User: The target is ATP synthase subunit F from Clostridia.

Target sequence: MKSFLISDNIDTLIGMRLSGVDGVICQTREEVLKTIEEKIKDVSIGVIVVTDIIKNMATTEIMEYKIKLDKTLIVEIPSINSKYEKNYITKYIRDSIGVKF

Starting nanobody: QVQLQESGGGLVQAGGSLRLSCAASAALSSNYIMGWYRQAPGKERAAAAAASFDGSYGAADSVKGRFTISRDNAKNTVYLQMNSLKPEDTAVYYCAAWNIYRDYYDYWGQGTQVTVSS

Advisor: All structures and binding effects here are computed rather than measured, so they may be mistaken.

User: Numbering sequentially along each chain, does the CDR3 edit I100L weaken the interaction with the target?

Advisor: Yes, it is predicted to weaken it, so I100 stays. Isoleucine rests against the target's I10, L13 and I25. Leucine keeps the backbone hydrogen bond to I25 but loses L13, suggesting that this hydrophobic patch between helix and strand is sensitive to side-chain shape.

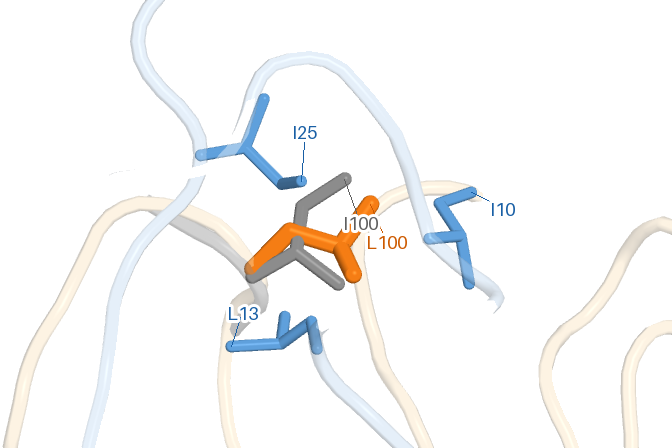
I100L, with the old side chain gray, the new one orange, and target residues I10, L13 and I25 blue. These views use one predicted model apiece and draw its polar contacts as dashes; the text counts only contacts that most of the models share.

User: Where does A59R in CDR2 belong: stronger binder, weaker binder, or no change?

Advisor: No change is predicted, and A59 stays. Either side chain only grazes the target's L18. A hydrogen bond appears between binder D61 and target N87, without evident benefit.

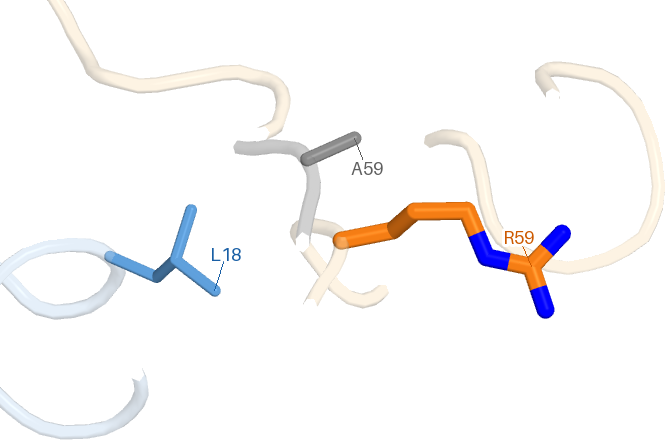
A59R beside target L18.

User: If the binder carries D103E in CDR3, does binding get stronger?

Advisor: No, modelled binding stays about the same, so the edit is left out. Both acids touch the target's F4 and form a salt bridge with its K39. The variant adds a backbone hydrogen bond to target R17, which seems to matter little.

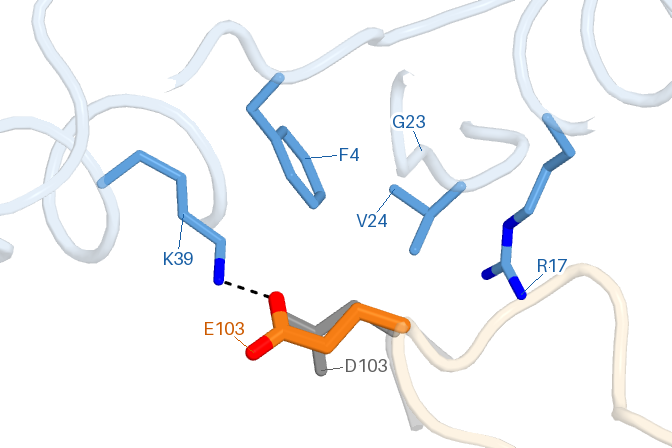
D103E with target F4, R17 and K39.

User: Is the G58F variant, in CDR2, a stronger binder?

Advisor: No, it is predicted to be much weaker, and G58 stays. Glycine scarcely reaches the target's I14 and L18, whereas phenylalanine presses against both and against D11. Binder W98 also gains contact with target L13. These added contacts do not explain the loss, though the ring may be hard to accommodate.

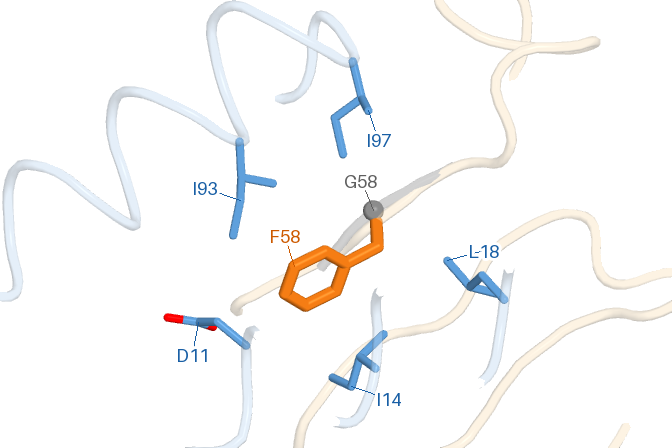
G58F with target D11, I14 and L18, the old binder laid onto the new pose.

User: Does Y105R in CDR3 weaken the interaction?

Advisor: Yes, the predicted weakening is large, so it is dropped. Y105 lies against the target's R17 and hydrogen-bonds to it, while the variant cannot be placed reliably on the target. Putting one positive charge beside another is a plausible cause.

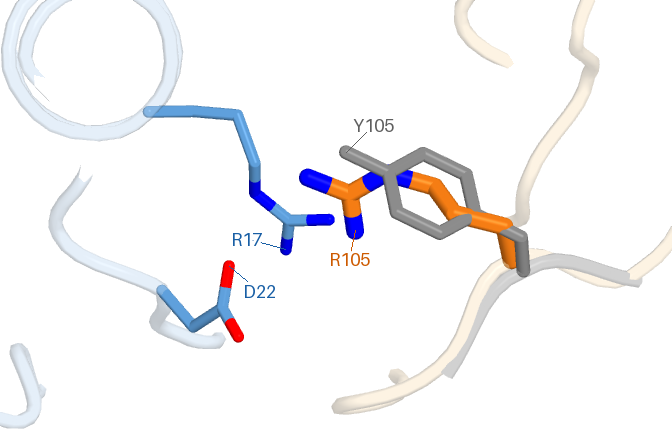
Y105R laid onto the earlier design's pose, with target R17 and D22.

User: Sort the CDR3 edit Y101L: stronger, weaker, or unchanged?

Advisor: Far weaker, by prediction, so Y101 stays. Tyrosine contacts the target's I25 and Q27 and hydrogen-bonds to Q27. With leucine, the binding pose becomes uncertain. Hydrophobicity alone apparently cannot replace a ring with a polar tip.

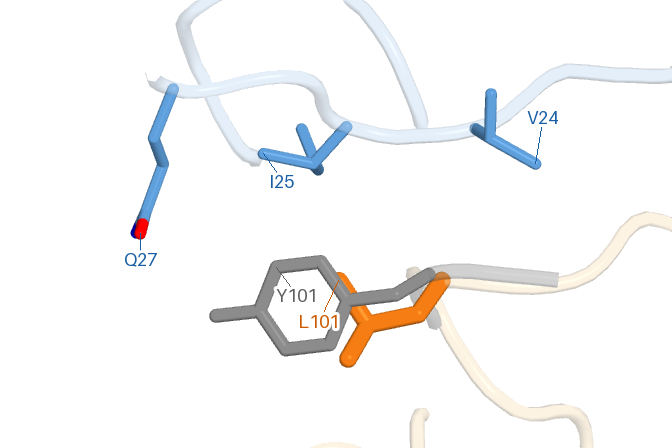
Y101L with target V24, I25 and Q27.

User: With I33K in CDR1, does binding get stronger?

Advisor: No, it is expected to weaken sharply, and the edit is discarded. I33 sits against I14 on the target's helix, and the lysine variant has no dependable pose. A charge is probably costly against this nonpolar surface.

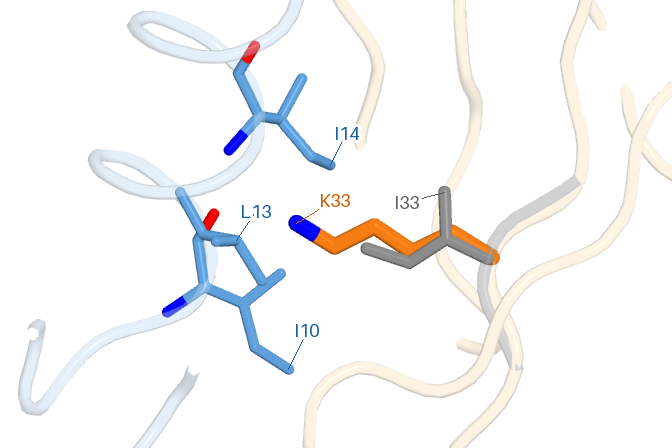
I33K laid onto the earlier design's pose, with target I10, L13 and I14.

User: Is the Y101I variant a stronger binder?

Advisor: No, it is computed to be much weaker, so the starting sequence remains the working design. Tyrosine's contacts with target I25 and Q27 give way to an uncertain pose, as with leucine. Moving the aliphatic branch supplies neither the ring nor the hydroxyl, which may be why both fare poorly.

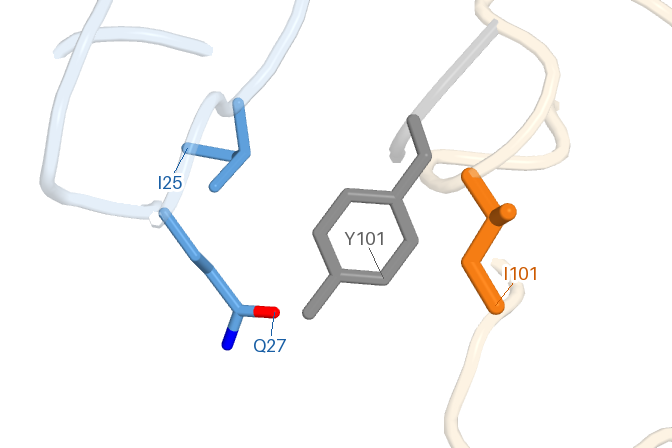
Y101I laid onto the earlier design's pose, with target I25 and Q27.

User: Does Y104G in CDR3 weaken the interaction?

Advisor: No, the predicted interaction tightens, and Y104G enters the working design. Neither residue holds a steady target contact at this step, but the binder's Y37 gains a hydrogen bond to target R17. Removing the ring and freeing the backbone may let the loop settle more favorably.

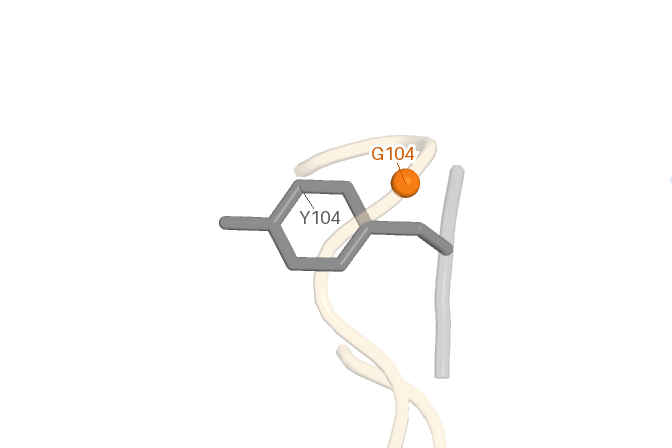
Y104G, with no target residue near enough to be drawn.

User: Which bin does I33V fall into: stronger, weaker, or no change?

Advisor: Stronger in the predictions, so it joins Y104G in the working design. Valine keeps the contact with target I14. Binder W98 now also reaches target L13 and I14, and binder R102 gains a backbone hydrogen bond to R17, while Y37 loses its own. A smaller side chain that is still nonpolar may let its neighbors approach the helix.

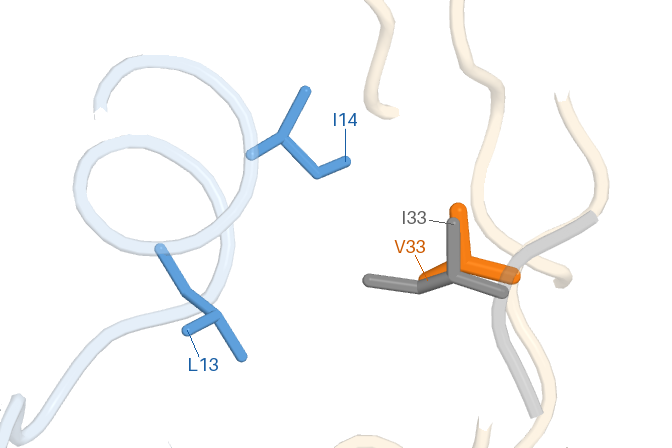
I33V with target L13 and I14.

User: If the binder carries R102Y in CDR3, does it bind more strongly?

Advisor: No, modelled binding weakens instead, and R102 stays. The backbone hydrogen bond to target R17 disappears, and tyrosine merely brushes target V24. Binder G104 also loses a backbone bond to R17, and W98 loses L13 and I14. New contacts from binder Y37 to R17 and binder S52 to target I10 apparently do not compensate.

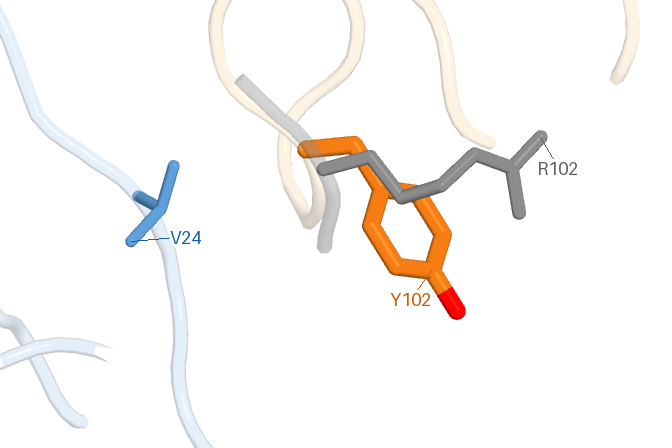
R102Y beside target V24.

User: Is the D103S variant a stronger binder?

Advisor: No, it is predicted to bind about as well, so D103 stays. Serine still touches target F4 and replaces the salt bridge to K39 with a hydrogen bond. It also removes a negative charge near the target's D22, so lost attraction and relieved repulsion may cancel.

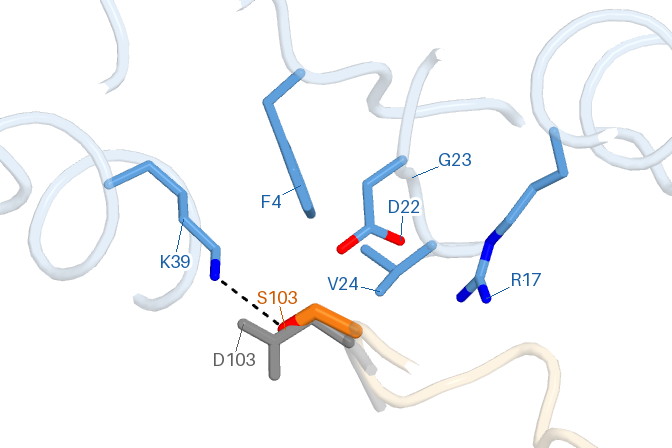
D103S with target F4, D22 and K39.

User: Does D54I in CDR2 weaken the interaction?

Advisor: Yes, the computed interaction is weaker, and D54 stays. Aspartate only skims the target's I10, and isoleucine makes no lasting contact. So small a difference in contacts leaves the result unexplained.

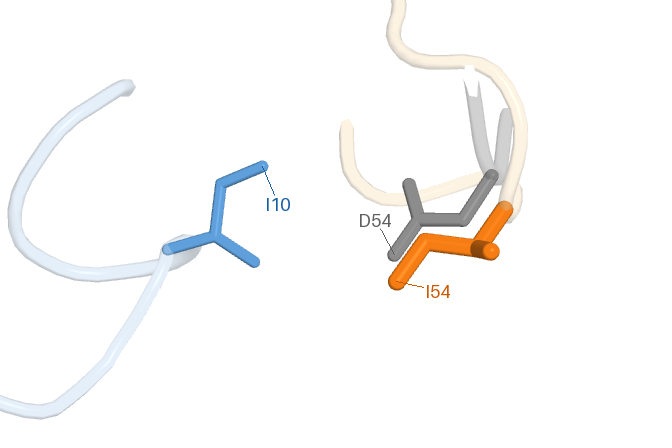
D54I beside target I10.

User: How does R102K sort: stronger, weaker, or no change?

Advisor: No change is expected, and the working design keeps arginine. Lysine preserves the backbone hydrogen bond to target R17. Given the tyrosine result, a long, flexible, positive side chain may help the loop keep its shape.

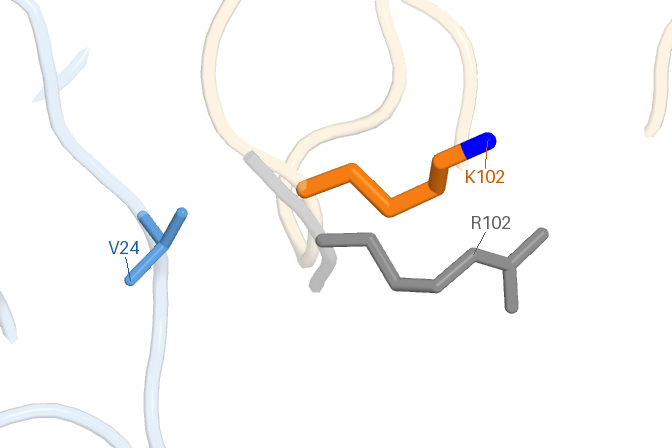
R102K beside target V24.

User: With Y105K, does binding get stronger?

Advisor: No, it is predicted to weaken, so Y105 stays. In the working design, tyrosine now touches target R17 only lightly, and lysine finds no steady partner. As with R102Y, binder W98 loses L13 and I14 and position 102 loses its bond to R17, while Y37 and S52 gain contacts. Like arginine here, lysine may be repelled by R17, shifting the loop.

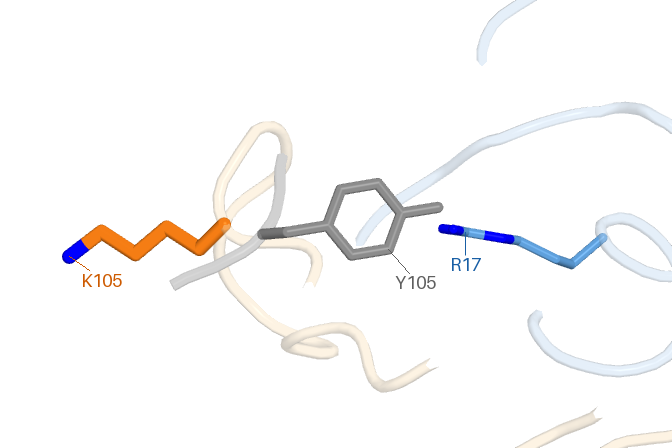
Y105K beside target R17.

User: Is the Y101T variant a stronger binder?

Advisor: No, it is modelled as weaker and is not kept. Threonine loses target Q27 and only grazes V24 and I25, probably because it is too short. Binder W98 again loses L13 and I14, and R102 its bond to R17, although binder S52 and D103 gain packing against target I10 and K39, respectively.

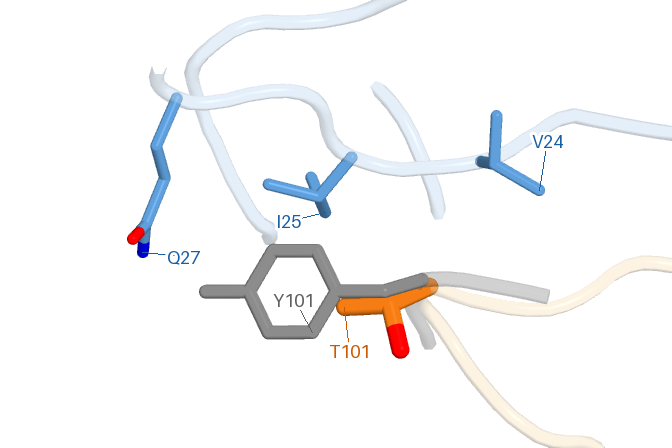
Y101T with target V24, I25 and Q27.

User: Which design comes out best overall?

Advisor: I33V+Y104G, which is predicted to bind far better than the start and has a confidently modelled interface.

Final sequence: QVQLQESGGGLVQAGGSLRLSCAASAALSSNYVMGWYRQAPGKERAAAAAASFDGSYGAADSVKGRFTISRDNAKNTVYLQMNSLKPEDTAVYYCAAWNIYRDGYDYWGQGTQVTVSS

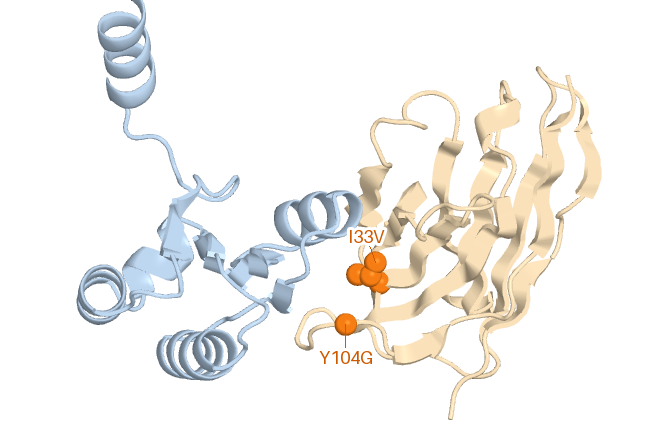
The final complex, with the target pale blue, the binder pale orange, and I33V+Y104G marked by orange spheres.

User: What does this target want from a binder?

Advisor: The predictions favor nonpolar cover for the target's helix, with binder V33 on I14, framework A47 on L18, and W98 across L13, I14 and R17. Binder S56 adds a hydrogen bond to target D11. Isoleucine at 100 spans the helix and the strand at I25, where the backbones pair, and tyrosine at 101 reaches target I25 and Q27.

Further along CDR3, they favor arginine or lysine at 102 and glycine at 104. Both positions make backbone hydrogen bonds to target R17, and G104 also bonds to target D22. Position 103 accepts aspartate, glutamate or serine, each a polar partner for target K39.

They disfavor lysine at 33, positive charge at 105, phenylalanine at 58, isoleucine at 54, leucine at 100, tyrosine at 102, and smaller, nonaromatic replacements for Y101.